Scientist: The target is a DUF2794 domain-containing protein from Alphaproteobacteria, possibly just one domain of it, and the binder is a 65-residue minibinder.

Target: MAENTHRITPPEPRIAFHKTELQPILDVYGRLVMAGKARDYAIGMHKDVAIFAIFRRHAENPTWRIEKQPHLANMQGQYVVYGQAGQVLRRGRELAQVLRVFDRSRFRVIE

Starting binder: SMLTVLDGRLYRAELVDMPESNGEPSPFILFRLISDDASPGVPSIDPADVVEMLDEFAELRRRRR

This is the structural model for those sequences.
Amino acid sequence: MAENTHRITPPEPRIAFHKTELQPILDVYGRLVMAGKARDYAIGMHKDVAIFAIFRRHAENPTWRIEKQPHLANMQGQYVVYGQAGQVLRRGRELAQVLRVFDRSRFRVIE
Amino acid sequence: SMLTVLDGRLYRAELVDMPESNGEPSPFILFRLISDDASPGVPSIDPADVVEMLDEFAELRRRRR
């Protein structure tokens, strides 16, 4: 038996946002906080997805979820924003383009 | 948990576990807003560095003696 009690296992890959991806996401989050639309946030690193979740309050479901799904990079695109009901608001290959869903003046619909 | 500052606001960062439908629970780093005015003297930690700390926690668990 060649197996020992301490198996050498490579680190399991986890999908995470790179710092260059987090910067524009945090910029969007900051604008949502200034608009009174966000308060808390959470960052997740999973085997198949990286998640940035935006909350009004952490005890509620996220108002928005920004995800990186690398397995879809060569298809509909690896970046997606989900709304509070879990609906796809925008998907694409370029993070900056997907994040433009937050650039509209929809946060001022009462005008 | 630890304190961080983003855009002049003070947050408490905590590791939380959330169940996932495709496997075991996965950790999230939850950043709760504590104050709109960051306290002087509280170290400012980039949220990206907190994410790297999660990787370090996983590595330390593998190397436990």
């Amino acid at each position: 038996m060649a197996e020992n009690t301490h198996r050498i296992t490579p680190p399991e890959p986890r999908i995470a946002f790179h710092k260059t991806e987090l910067q524009p996401i945090l910029d969007v989050y900051g604008r949502l906080v200034m608009a009174g639309k966000a308060r808390d946030y959470a960052i997740g690193m999973h085997k198949d997805v990286a998640i940035f979740a935006i909350f009004r309050r952490h005890a509620e479901n996220p108002t928005w979820r920004i995800e990186k799904q690398p397995h879809l990079a060569n298809m509909q695109g690896q970046y997606v924003v989900y709304g509070q009901a879990g609906q796809v608001l925008r998907r694409g290959r370029e993070l900056a383009q997907v994040l433009r869903v937050f650039d509209r003046s929809r946060f001022r619909v009462i005008e | 948990s630890m304190l961080t500052v983003l855009d002049g606001r003070l947050y408490r960062a905590e590791l939380v576990d959330m169940p996932e439908s495709n496997g075991e629970p996965s950790p999230f780093i939850l950043f709760r807003l504590i104050s709109d005015d960051a306290s002087p003297g509280v170290p400012s930690i980039d949220p990206a560095d907190v994410v790297e700390m999660l990787d370090e926690f996983a590595e330390l668990r593998r190397r436990r003696r």

What is the site like?

Colleague: It centers on a target strand running from Arg39 to His46, beside a helical surface bearing Lys19, Leu26, Tyr29 and Val33. The binder's third strand pairs with that strand, Ile29 and Phe31 making backbone hydrogen bonds to target Ile43 and Tyr41. Its other strands and its helix add contacts on either side. All the structures and binding outcomes we discuss are computed, not measured.

Scientist: What does D7L/I29M/F31M do to the starting design?

Colleague: Predicted affinity is lower. The strand pairing survives, but binder Met31 rests only on target Tyr41, where phenylalanine also reached Ile43. A flexible chain may cover this surface less well than a ring, though the mutations aren't tested separately.

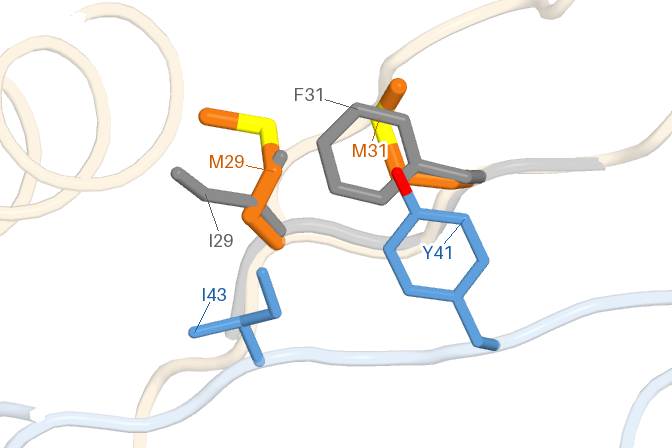
F31M and I29M near target Tyr41 and Ile43, with old side chains gray, new ones orange and target residues blue. Throughout, dashed lines are the polar contacts of just the one model drawn; the text counts only contacts that most of the models share.

Scientist: And I29E/L33Y/P47E?

Colleague: It scores far below the start. No reliable binding arrangement emerges, so the new contacts are unknown. Binder Ile29 and Leu33 lay along the paired strand, and Pro47 touched target Leu26. Putting charges at two nonpolar positions could be the cost.

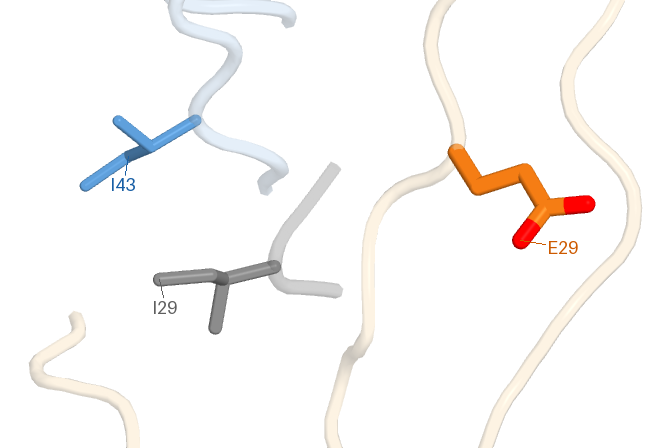
I29E near target Ile43, with the variant laid onto the earlier pose.

Scientist: How does D7M/L30Q/F31I fare?

Colleague: It is a much poorer predicted binder than the start. Binder Met7 gains contact with target Gly30 and Val33, but Gln30 gives up leucine's contact with target His58, and Ile31 misses target Ile43. The losses along the central strand seem to outweigh the gain.

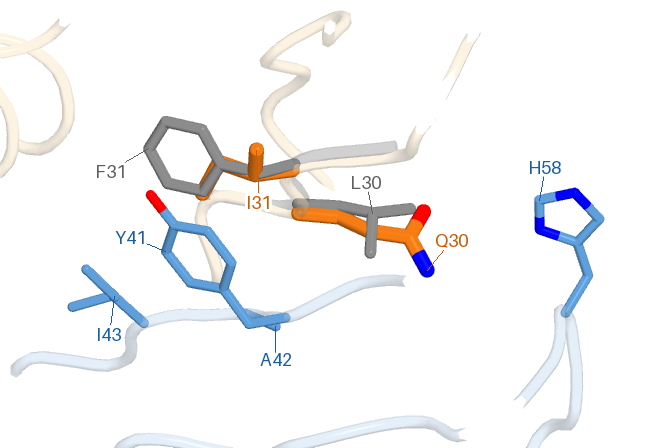
F31I and L30Q with target Tyr41, Ala42, Ile43 and His58.

Scientist: What about E20K/D55I/R62K?

Colleague: Predicted affinity is about the same, so we keep the starting design. Binder position 55, in the helix, loses its salt bridge to target Arg14, while Lys20 settles against target His46. Either the bridge is worth little or the gains offset it.

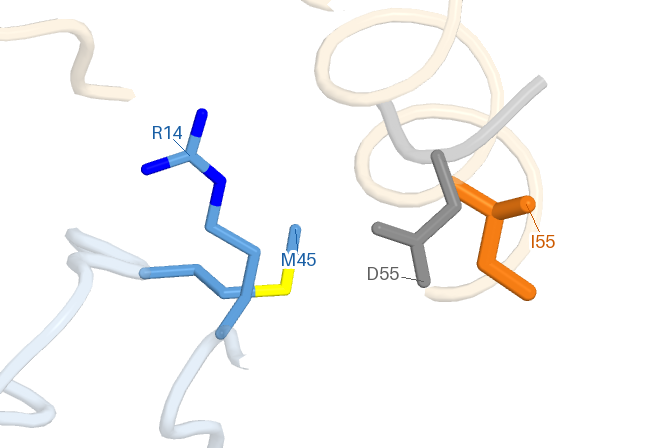
D55I with target Arg14 and Met45.

Scientist: What comes of E20D/L30K/A48F/V51I?

Colleague: It scores above the start and becomes the best design so far. Binder Lys30 trades leucine's contact with target His58 for Asp40, Ala42 and Phe55. Lysine plausibly suits a patch that is both nonpolar and acidic, having a long hydrocarbon stem and a positive tip. In the binder's helix, Phe48 reaches target Leu22 as well as Lys19, and Ile51 keeps valine's contacts with target Ile43 and Met45. Binder Asp49 loses its salt bridge to Lys19. No single mutation can take the credit.

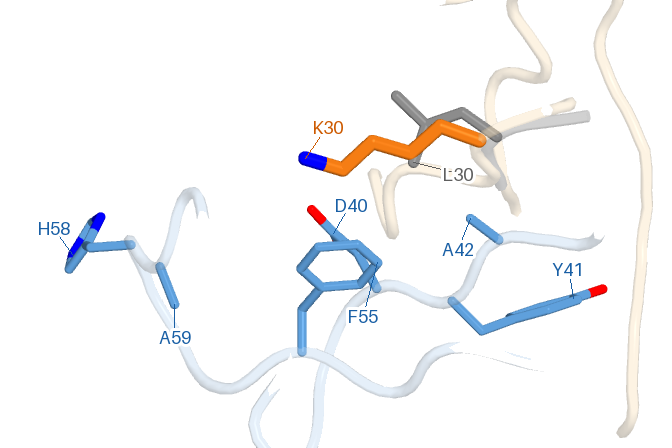
L30K with target Asp40, Tyr41, Ala42, Phe55, His58 and Ala59.

Scientist: Building on that, what does L6R/L33S/F48L do?

Colleague: Predicted affinity falls below that of the best design so far. The binder shifts, and its Arg6 abandons the patch of target Leu26, Tyr29 and Tyr41 that leucine covered, probably a poor setting for a charge. Binder Leu48 loses phenylalanine's contacts, although Ser33 still hydrogen-bonds to the target strand.

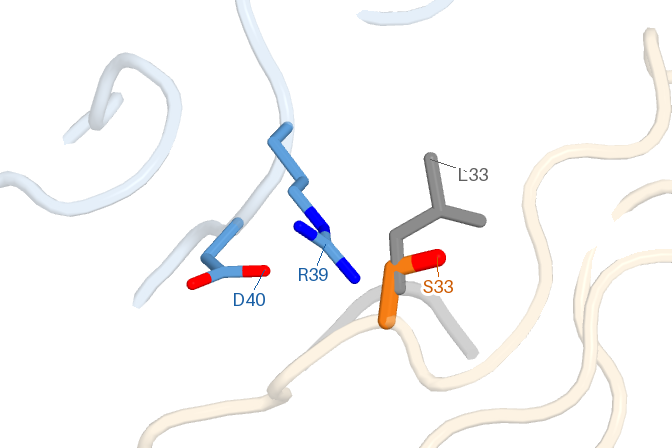
L33S with target Arg39 and Asp40.

Scientist: And I29V/K30L/F48A?

Colleague: This is a poorer predicted binder. Binder Val29 keeps the backbone pairing, but Leu30 holds only target Ala42, and Ala48 has no lasting contact. The pose moves too. Reverting these two positions suggests that Lys30, Phe48 or both contributed to the earlier gain.

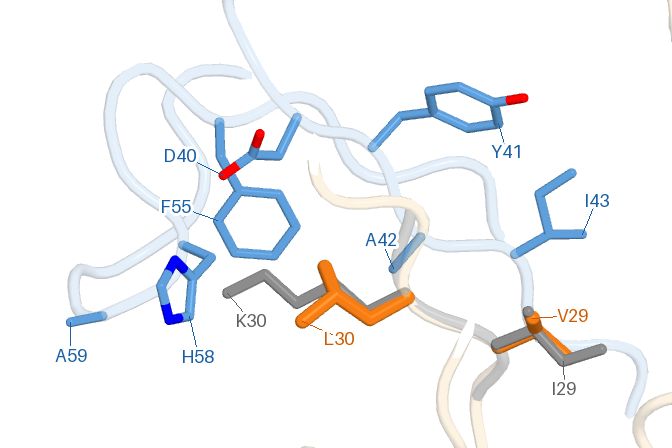
K30L and I29V with target residues including Asp40, Ala42, Ile43 and Phe55.

Scientist: How about S39D/V50A/M53R?

Colleague: Its predicted affinity is higher, making it the best design so far and the base for further mutations. Binder position 39 is in a loop, and 50 and 53 are in the helix. None touches the target consistently before or after, so the contacts don't explain the gain.

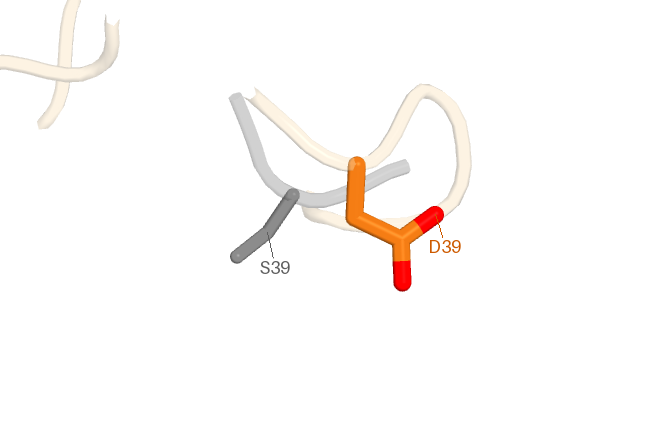
S39D, with no target residue close enough to draw.

Scientist: What happens with F28Q/A58L/R64A?

Colleague: It scores below the best design so far. Binder Phe28, on the third strand, spread across target Ala42, Ile43, Gly44, His46 and Ile51, and glutamine retains only Gly44. Glycine's lack of a side chain likely leaves room that a flat ring fills well. Binder Leu58 gains contact with target Arg14, evidently without making up the difference.

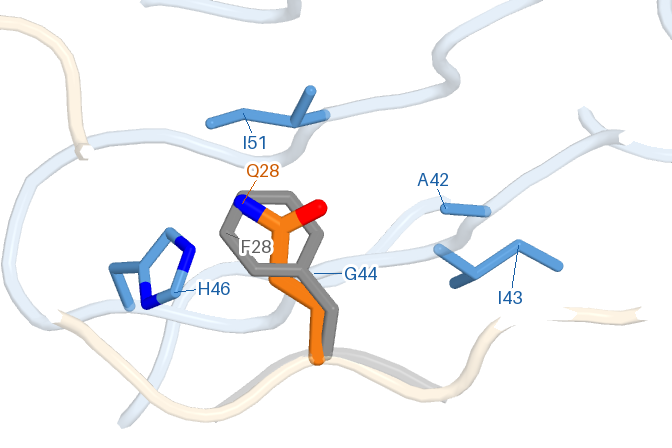
F28Q with target Ala42, Ile43, Gly44, His46 and Ile51.

Scientist: And F28L/L33N/E59D?

Colleague: Predicted affinity is much lower. Binder Leu28 keeps target Ala42 and Ile43 but misses Gly44, His46 and Ile51, suggesting that nonpolar character alone isn't enough. Binder Asn33 preserves leucine's contacts. New salt bridges, from binder Asp59 to target Arg14 and binder Asp36 to target Arg39, don't rescue the design.

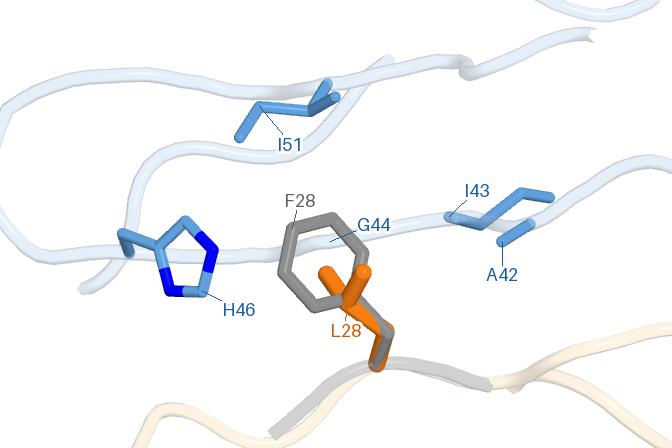
F28L with target Ala42, Ile43, Gly44, His46 and Ile51.

Scientist: What of D7P/F28W/F48L/E59Q?

Colleague: The result is a far poorer predicted binder. Binder Trp28 leaves target Ile43, Gly44 and His46 and reaches toward Ala53, Phe55 and Pro62. The pose shifts, binder Leu48 moves along the target helix, and binder Leu6 loses target Tyr29 and Tyr41. The larger ring may not fit the original seat, though the new loop proline could also be responsible.

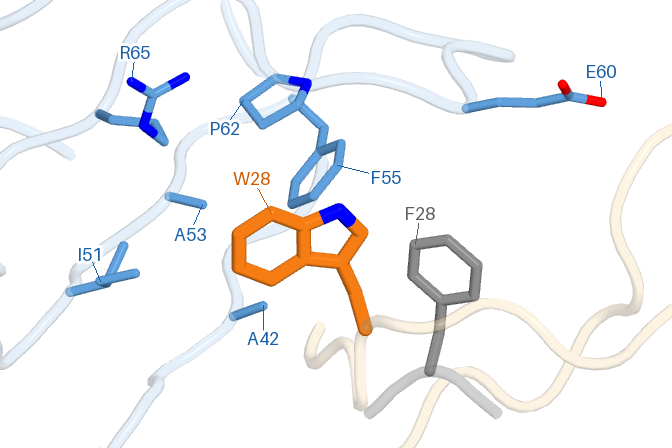
F28W with target residues including Ala42, Ile51, Phe55 and Pro62, the old binder laid onto the new pose.

Scientist: Where does R9Q/L33F/I51E/R62I land?

Colleague: It scores below the best design so far. Binder Ile51 sat against target Ile43 and Met45, whereas glutamate only grazes that nonpolar area, where its charge is probably unwelcome. Binder Gln9 has less contact with target Val33 than arginine did, while Phe33 behaves like leucine.

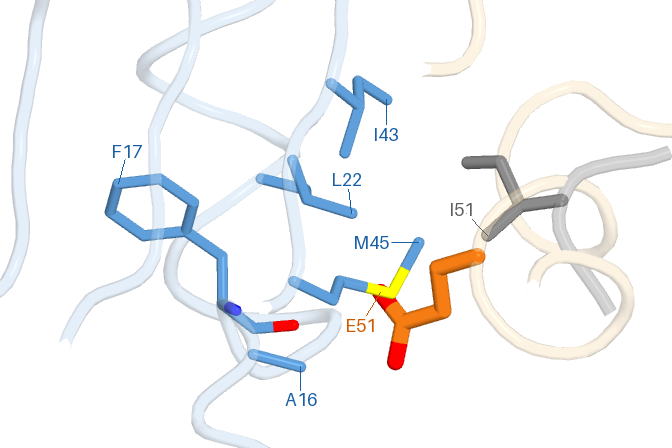
I51E with target Ala16, Phe17, Leu22, Ile43 and Met45.

Scientist: What does M2V/N22S/F28Q give?

Colleague: It gives lower predicted affinity. Binder positions 2 and 22 make no lasting target contact either way, which points toward Gln28, again touching only target Gly44. Nearby, binder Pro27 loses its backbone hydrogen bond to target His46, although binder Ser26 gains a hydrogen bond there.

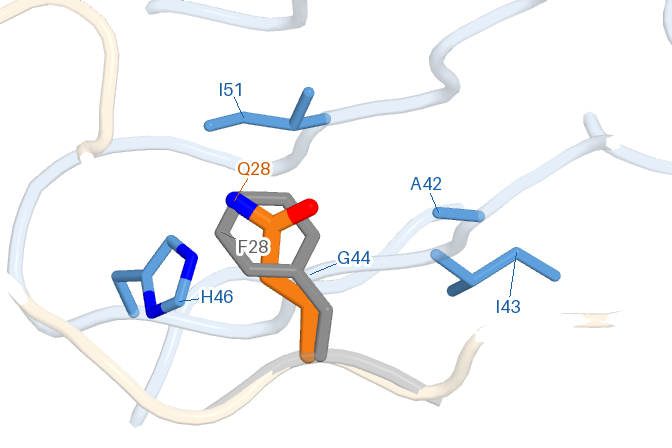
F28Q with target Ala42, Ile43, Gly44, His46 and Ile51.

Scientist: And Y11M/M18L/F31I/R62H?

Colleague: That design scores far below the best so far. Binder Tyr11, on the second strand, hydrogen-bonded to target Tyr29 and lay against both it and Tyr41. Methionine has neither ring nor hydroxyl and merely brushes them. Binder Ile31 again misses target Ile43, Leu18 keeps target Phe55, and the pose shifts. Removing two rings that meet Tyr41 probably loosens this side.

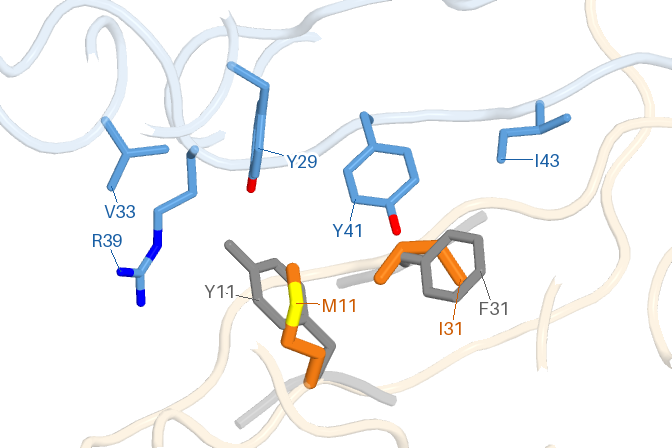
F31I and Y11M with target Tyr29, Val33, Arg39, Tyr41 and Ile43.

Scientist: How does F31Y/R32K/E59D/R62P compare?

Colleague: It is a poorer predicted binder. Binder Tyr31 and Lys32 keep their predecessors' contacts, so those contacts don't explain it. Binder Lys30 loses target Asp40, and binder Asp55 loses its salt bridge to target Arg14. Pro62 may disturb the end of the binder's helix, or the added hydroxyl may be unfavorable.

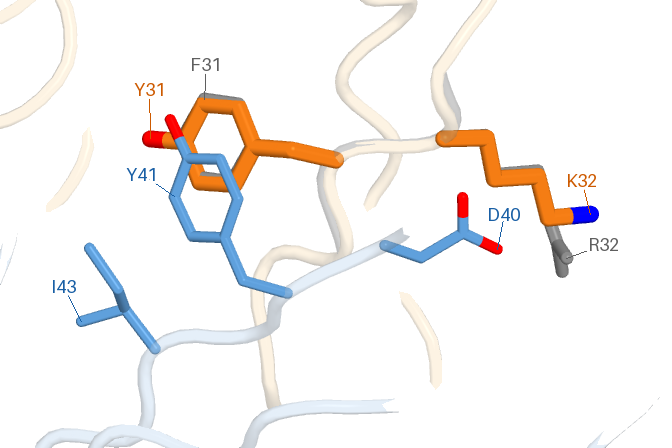
F31Y and R32K with target Asp40, Tyr41 and Ile43.

Scientist: What about N22S/F28Q/E56P?

Colleague: Predicted affinity drops a long way. The binder shifts, its Gln28 has no stable contact, and its Met18 leaves target Phe55. The earlier design containing N22S/F28Q suffered less, so Pro56 probably adds to the damage. That position doesn't contact the target, but proline breaks a helix's backbone hydrogen bonding.

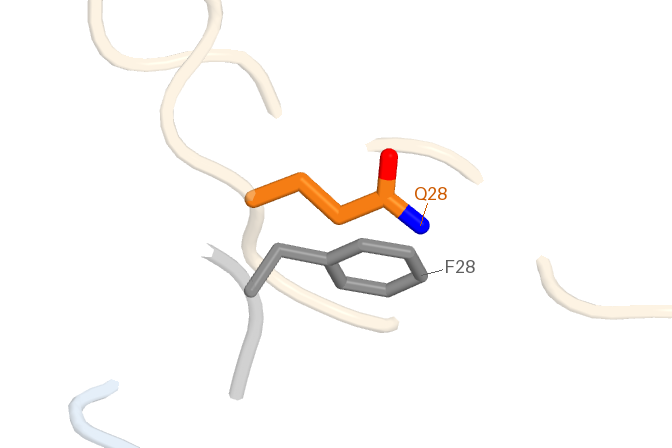
F28Q, with the old binder laid onto the new pose and no target residue close enough to draw.

Scientist: And R9M/S21V/I29Y?

Colleague: It scores below the best design so far. Binder Val21 cannot make serine's hydrogen bond to target Glu67, while Met9 still covers target Val33. Binder Tyr29 keeps the strand pairing and adds contacts with target Arg14 and Met45, but binder Phe28 loses target Ile43 and binder Asp55 loses Met45. The tyrosine may crowd its neighbors.

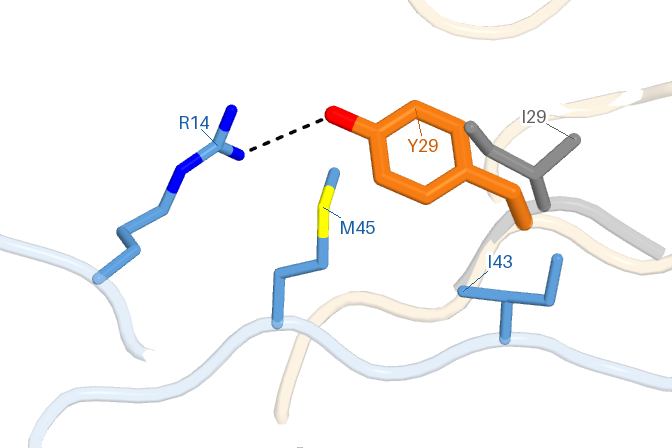
I29Y with target Arg14, Ile43 and Met45.

Scientist: Which design is best overall?

Colleague: The one combining E20D/L30K/A48F/V51I with S39D/V50A/M53R. It is a far better predicted binder than the start, and its interface is modelled with confidence.

Final binder: SMLTVLDGRLYRAELVDMPDSNGEPSPFIKFRLISDDADPGVPSIDPFDAIERLDEFAELRRRRR

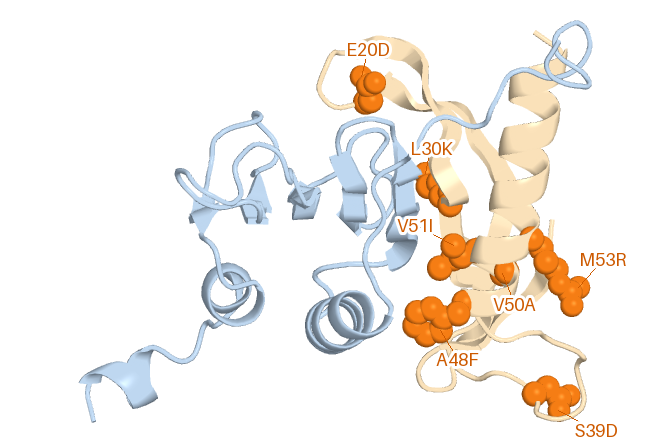
The final complex, with the target pale blue, the binder pale orange and side chains that differ from the start as orange spheres.

Scientist: So what does this target want from a binder?

Colleague: Bearing in mind that the mutations came in groups, the predictions favor a strand paired with target Tyr41 and Ile43, with particular side chains along it. They favor phenylalanine at binder position 28, across target Gly44, where designs with glutamine, leucine or tryptophan all score lower. Next come isoleucine at 29, lysine at 30 toward target Asp40 and Phe55, and phenylalanine at 31 over target Tyr41 and Ile43.

On the flanks, they favor binder Leu6 and Tyr11 against the target's tyrosines, binder Ser21 bonded to target Glu67, and nonpolar bulk from the binder's helix, with Phe48 against target Lys19 and Leu22 and Ile51 against target Ile43 and Met45. They argue against charges at binder positions 6, 29 and 51, prolines in the helix's later turns, and giving up close nonpolar packing in exchange for peripheral salt bridges.